# Reading a nanobody interface with a PfkB family kinase

The starting design is a nanobody of 114 residues, modelled with all three CDR loops and part of its framework against a PfkB family carbohydrate kinase from Bacillota. All structures and binding effects here are computed rather than measured, and may be mistaken.

Target sequence, possibly a single domain: MYYTITLNPAVDMLTKASNFSLGKLNRTQEAKYVVGGKGINISILLNNIGEKTKALGFVAGFTGYFIKSELDKLDIEHDFVETLGTTRINMKLTTDTETEINGQSSDVNSENISEFFEKLDVLTTEDVVFLSGNVIAGMEL

Starting nanobody: QVQLVESGGGLVQAGGSLRLSCAASGSDLDKSIVGWYRQAPGKQRELVAAILSRRRIIYADSVKGRFTLSRDNAKNTVYLQMNSLKPEDTAVYYCNVQLLDEYWGQGTQVTVSS

Predicted complex (target, then binder):
């Protein structure tokens, strides 16, 4: 089975503004929100070619719920650890150029970390694991 | 601030052994995914071995049975014991630590002569 690990996912907010002025009130066109994270994007790619996957990692707050809801719409399995706070938002603002503003990662506590590692303990040598976009094949027992 | 210090590289004859060490400060290794990567000249960096959890250590197929990854939590240090070394193992070896952020050591050269 394919597992994807996204330790620091995000919601990408894609938006546009004309005549952007630093230090002033700017208004944007309607934003588009998409799920971000290298491991999650691999899950989406594998799902598009008919491969079954499970996404692992940390999510929090309303943006974390958005990530889970978007994966549910695609029938992509996930088993994220819920943490305190809010999964970061990364803004991609298009004006006459493109500007990226990345949000701060949520914190994880010791219990969140332990729960995450327990999910990794069940992986077998028949599983294929993607970590930070790298292919990891063949698990030792 | 997290810092990773690798040591233990060097020149060794084929069939020999080396033990790499990675000492961490500013982060607990037992709360992270910890591993070793390597990069040979003109090649992409590749995974060698990683501790995914207390029970799950993974190895690249090319090193299985020859390399052993271990962790000493009291010293906050991870070790890569490399046995039966081959010229193909020649690379710069990097310690990697991941949780929310990713950290790399400076790299240590391993050279295996025939």

Numbering runs sequentially along each chain and follows no antibody scheme.

In CDR1, I33 rests on the target's L7, F116, F117 and L131, while K31 meets its I113. CDR2 reaches the target's D121 through S53, R55 and R56, and its M139 through L52, R56 and I58. In CDR3, L99 and L100 flank target V108, and from the framework, L47 leans on target I136. Each variant is built on and compared with the reference, the best design so far.

## Around the CDR loops

Problem: What does L52Q/R56M/I57T do in the binder's CDR2?

Solution: It brings a large predicted loss. In the reference, L52 lies against target M139, R56 hydrogen-bonds to the target backbone at D121 and L123, and I57 grazes target E140. Glutamine adds polarity at a hydrophobic contact, and methionine cannot donate arginine's hydrogen bonds. Either could matter, but the mutations come together and the variant cannot be placed reliably on the target.

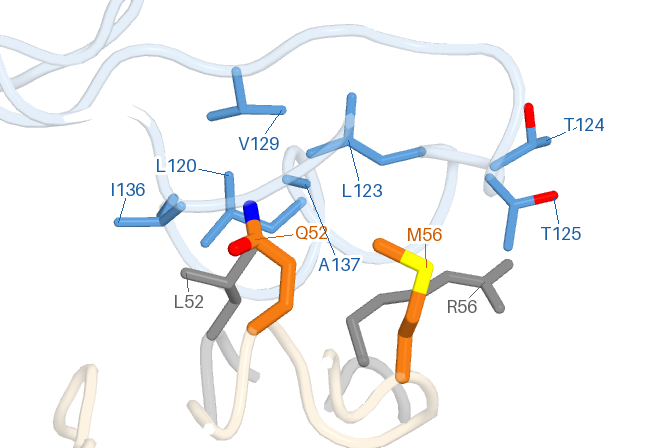
Binder mutations R56M and L52Q near target L120, L123, V129 and I136, with old side chains gray, new ones orange and target residues blue. Here and below, any dashes link polar atoms that lie close in one sampled model; the text counts only contacts that most of the models share.

Problem: Does removing a CDR3 charge with E102Q matter?

Solution: Predicted affinity is essentially unchanged. The glutamate only brushes target S132, and the glutamine finds no lasting partner, so this charge seems to contribute little. The reference keeps E102.

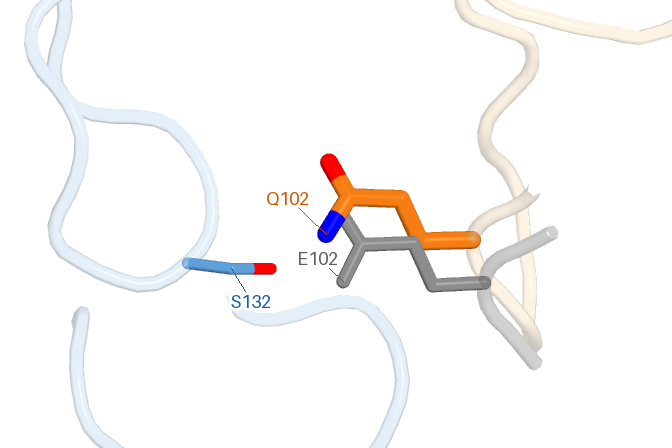
Binder mutation E102Q beside target S132.

Problem: How does the binder respond to L99I, an exchange of isomers?

Solution: It comes out behind in the prediction. Leucine nestles among the target's F58, V108 and I113. Isoleucine is similarly hydrophobic but branches nearer the backbone, which may fit this site less well, although there is no dependable bound model to check.

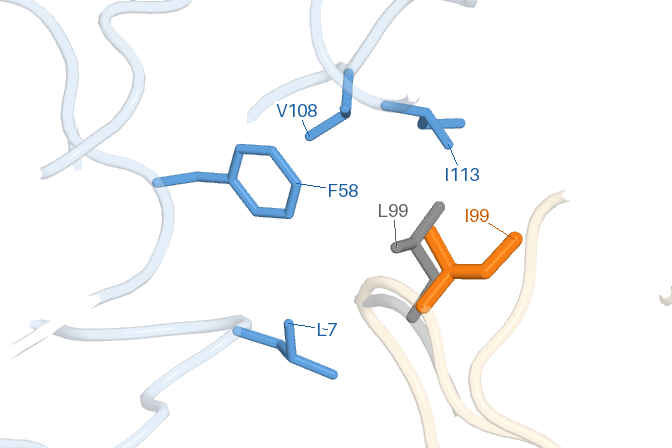
Binder mutation L99I with target L7, F58, V108 and I113.

Problem: What follows when R54F puts an aromatic ring in CDR2?

Solution: Predicted affinity decreases. Arginine makes only glancing contact with target D121, and the variant's placement is uncertain, so the contacts do not explain the loss.

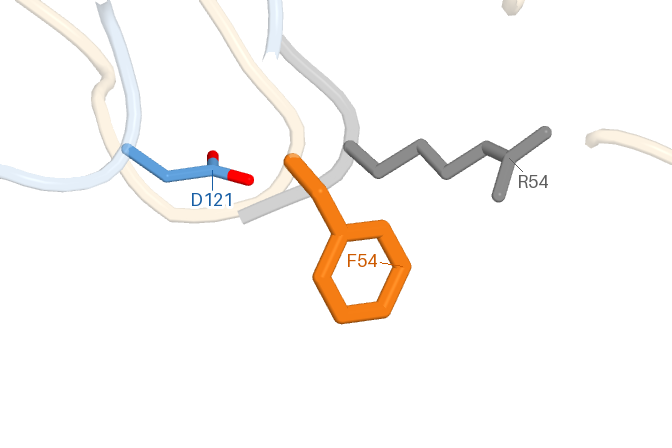
Binder mutation R54F beside target D121.

Problem: What is the effect of stiffening CDR3 with L100P?

Solution: The prediction is about level, and the reference stands. Leucine contacts the target's D107 and V108, and its backbone hydrogen-bonds to target N8. Proline keeps V108 and picks up target L7, but gives up D107 and the hydrogen bond, while binder I33 parts from target F117. These changes may roughly cancel.

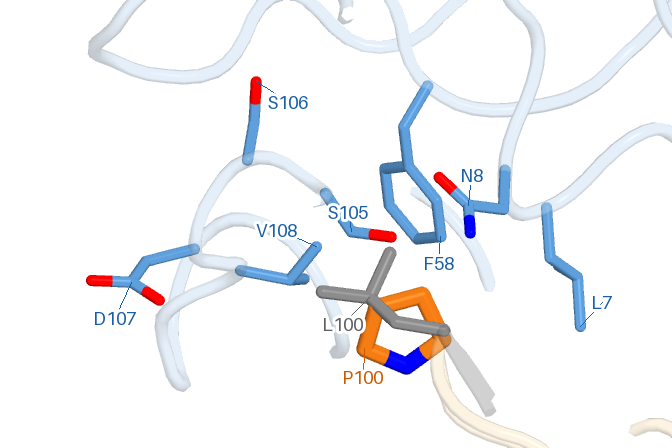
Binder mutation L100P with target L7, N8, D107 and V108.

Problem: How does L52Y/S53M/L100Q fare across CDR2 and CDR3?

Solution: This variant falls far behind in the prediction, with no trustworthy bound arrangement. Tyrosine adds bulk where L52 meets target M139. Methionine removes the hydroxyl of S53, a residue that hydrogen-bonds to target D121, and glutamine makes the neighbor of target V108 polar. Each is a plausible cost, but none is isolated.

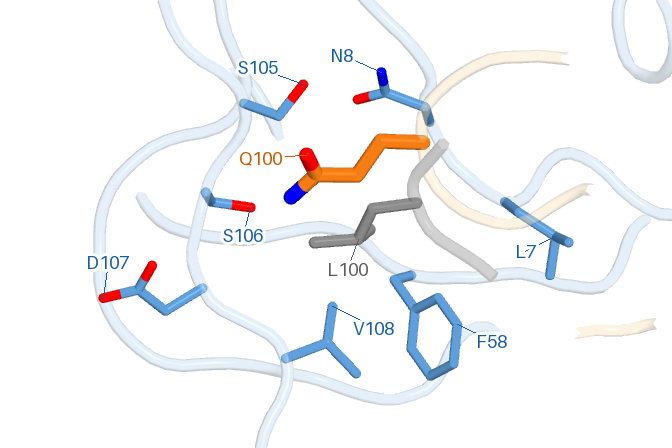
Binder mutation L100Q with target N8, D107 and V108.

Problem: What about K31V/L52V/Q98L, one mutation in each CDR?

Solution: The result is a predicted loss, so the starting design remains the reference. There, K31 touches target I113, L52 touches target M139, and Q98 lies on target L131 while hydrogen-bonding to S132. The shorter valines may not reach, and leucine's side chain cannot hydrogen-bond, but with the variant's position unresolved these are only inferences.

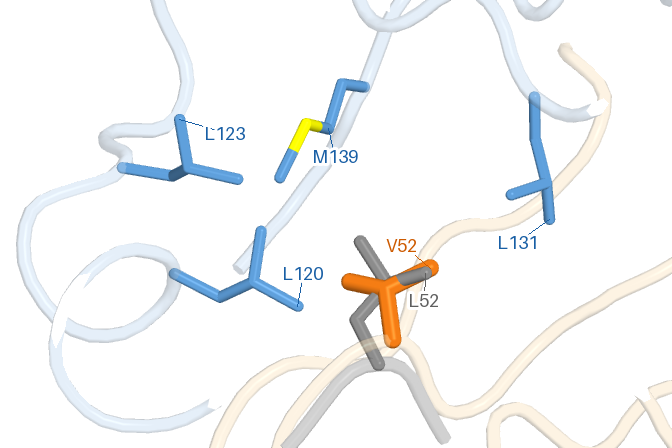
Binder mutation L52V with target L120, L123, L131 and M139.

## The surface at target I136 and M139

Problem: What happens when I58G removes a CDR2 side chain altogether?

Solution: Predicted affinity increases greatly, and this variant becomes the reference. Isoleucine presses on the target's I136 and M139, which glycine scarcely reaches. However, binder L47 now meets target N134 and gains a backbone hydrogen bond with it. Less bulk, or more backbone freedom, may let the framework settle against the target. A side chain can be in contact and still be in the way.

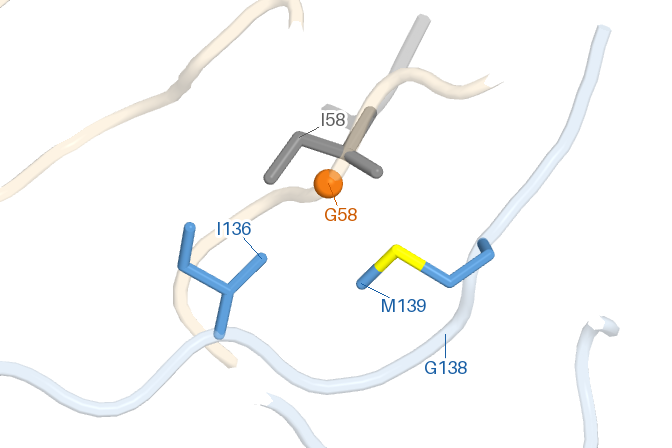
Binder mutation I58G with target I136, G138 and M139.

Problem: With G58 in place, what does L52F do?

Solution: It produces a large predicted loss. Leucine now sits against the target's V129, I136 and M139, and phenylalanine adds I5 and L131 to these. Elsewhere, binder R56 trades packing against target L123 for L141, binder L99 gains target L7, and binder I33 loses target F117. The ring may be too large to fit without shifting its neighbors, despite touching more of the target.

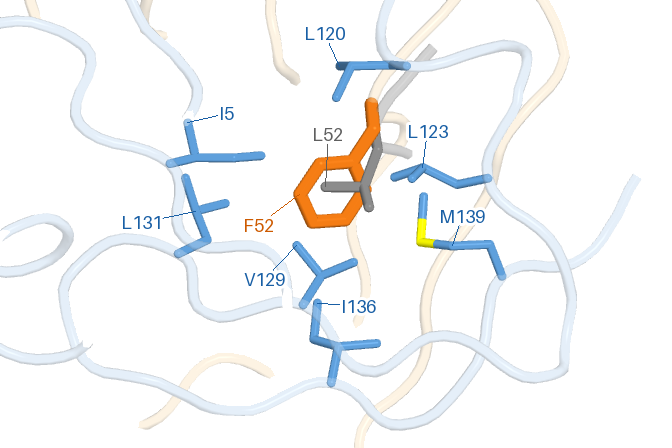
Binder mutation L52F among target I5, V129, L131, I136 and M139.

## The patch around target L7

Problem: How does L99D, an acid in CDR3, compare with the reference?

Solution: It comes out far behind in the prediction. Leucine covers the target's F58 and I113, whereas aspartate merely skims L7. Binder I33 gains target I5, evidently without compensating. A short, charged side chain is probably a poor partner for this oily surface. Together with L99I, this suggests that both shape and hydrophobicity count.

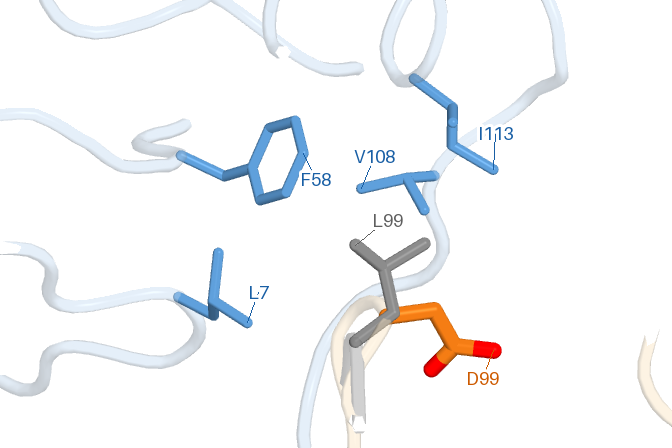
Binder mutation L99D with target L7, F58, V108 and I113.

Problem: One residue along, what comes of L100F?

Solution: Predicted affinity decreases sharply. In this reference, leucine rests on the target's N8, D107 and V108. Phenylalanine retains only the V108 packing, though its backbone hydrogen-bonds to N8, and binder I33 loses target F117. Since compact proline is tolerated in the starting design, aromatic bulk may be the difficulty.

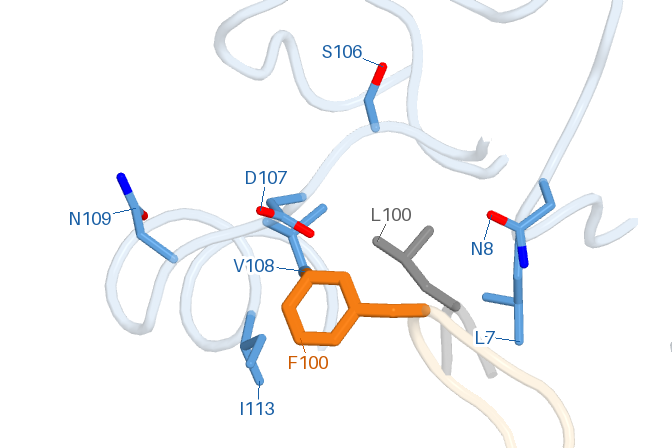
Binder mutation L100F with target N8, D107, V108 and I113.

Problem: What does moving a methyl group with I33L do in CDR1?

Solution: The predicted loss is large. Leucine keeps the target's L7, F116 and L131 but misses F117, a contact also lost in L100P at no evident cost. The effects spread: binder R55 and R56 stop packing against target D121, and binder L100 leaves target D107. Meanwhile binder S53 gains packing with target L120 and D121, and R56 forms a salt bridge with target E140. Isoleucine's shape may therefore help set how the whole nanobody sits.

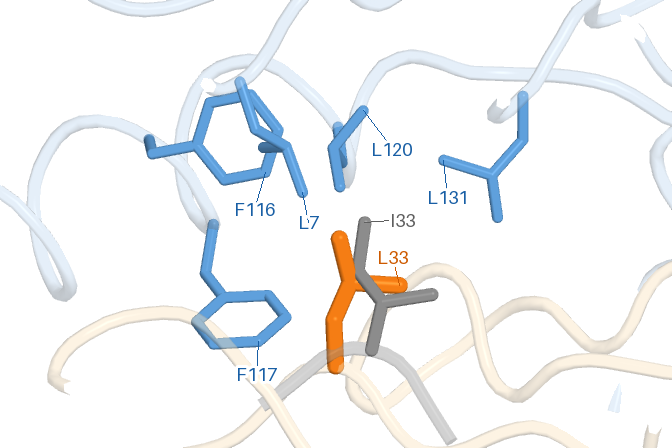
Binder mutation I33L among target L7, F116, F117, L120 and L131.

## The target helix at F117 and its surroundings

Problem: How does R54P/R56G/G58A play out in CDR2?

Solution: It trails far behind in the prediction. Proline exchanges a faint contact with target D121 for a firmer one with F117. Glycine at 56 forfeits arginine's hydrogen bonds to the target backbone at D121 and L123, and only brushes M139, E140 and L141. Alanine at 58 presses on target I136, while binder L47 loses its hydrogen bond to target N134 and binder L100 loses target D107. This variant alone cannot apportion the loss.

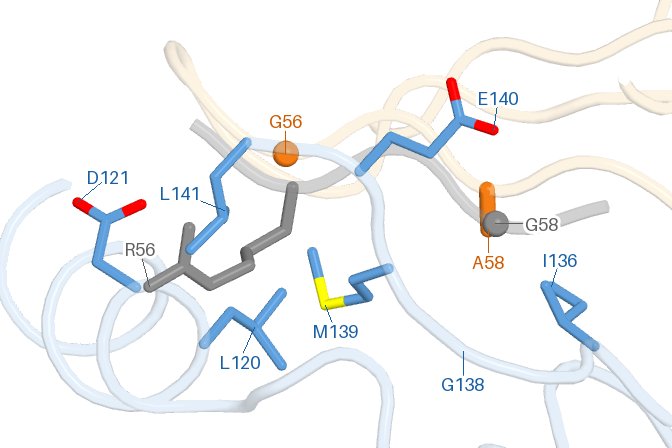
Binder mutations R56G and G58A with target D121, I136, M139 and E140.

Problem: What does R54P do by itself?

Solution: It gives a predicted gain and joins I58G in the reference. Proline again lies on target F117, where arginine only grazed D121. Binder R55 replaces its packing against target D121 with a salt bridge, and binder K64 and L99 reach target G138 and F117 respectively. In return, binder I33 loses F117 and S53 loses its hydrogen bond to D121.

Because R54F is a predicted loss in the starting design, proline's compact ring or rigid backbone probably matters more than hydrophobicity alone. The preceding variant's loss now points to R56G, G58A or both.

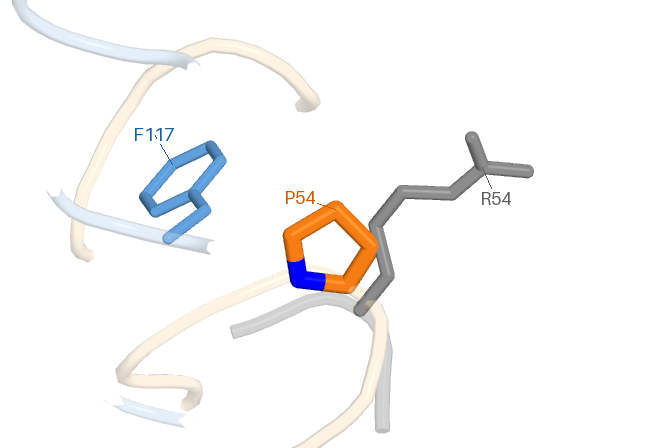
Binder mutation R54P beside target F117.

Problem: Where does K31L/Q98R/D101G, spanning CDR1 and CDR3, land?

Solution: It comes out ahead in the prediction, and all three mutations enter the reference. Lysine at 31 only skims the target's I113 and F117, whereas leucine settles onto I113, a natural hydrophobic pairing. Binder position 98 contacts target L7 as either glutamine or arginine, and position 101 has no persistent contact either way. Leucine offers the most visible explanation, but no mutation can take sole credit.

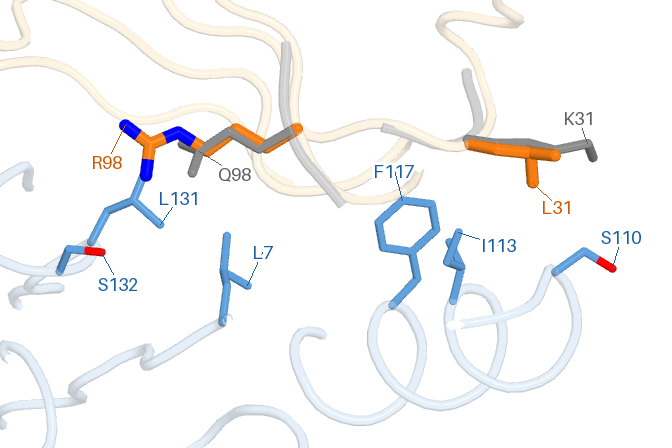
Binder mutations K31L and Q98R with target L7, I113, F117 and L131.

## The whole interface

The best design carries K31L/R54P/I58G/Q98R/D101G. It shows a large predicted gain over the start, and its interface is modelled with confidence.

Final nanobody: QVQLVESGGGLVQAGGSLRLSCAASGSDLDLSIVGWYRQAPGKQRELVAAILSPRRIGYADSVKGRFTLSRDNAKNTVYLQMNSLKPEDTAVYYCNVRLLGEYWGQGTQVTVSS

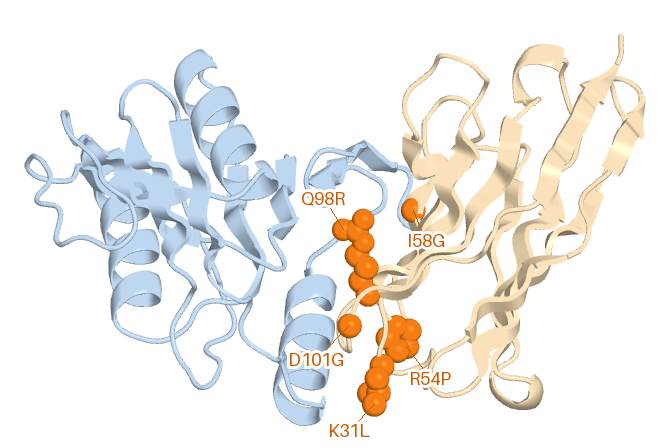
The final complex, with the target pale blue, the binder pale orange and side chains that differ from the start as orange spheres.

The predictions favor aliphatic side chains of particular shapes on this target's hydrophobic face. Binder I33 covers target L7, F116 and L131; binder L52 fits among target I5, L131, I136 and M139; and binder L99 spans target L7, F58, I113 and F117. Leucines at binder positions 31 and 100 flank target I113.

In CDR2, they favor proline at 54 against target F117 and glycine at 58, which appears to let framework L47 reach target N134. Polar contacts complete the modelled fit: binder R55 pairs with target D121, binder R56 hydrogen-bonds to the target backbone at L120, D121 and L123, and binder I57 and Y59 bond backbone to backbone with target E140 and A137.

The predictions discourage phenylalanine at binder positions 52, 54 and 100, an acid at 99, and even swaps between leucine and isoleucine at 33 and 99. Replacing R56 also looks risky, though it is only tested alongside other mutations. Overall, they favor side chains that match the available space over those that simply touch more of the target.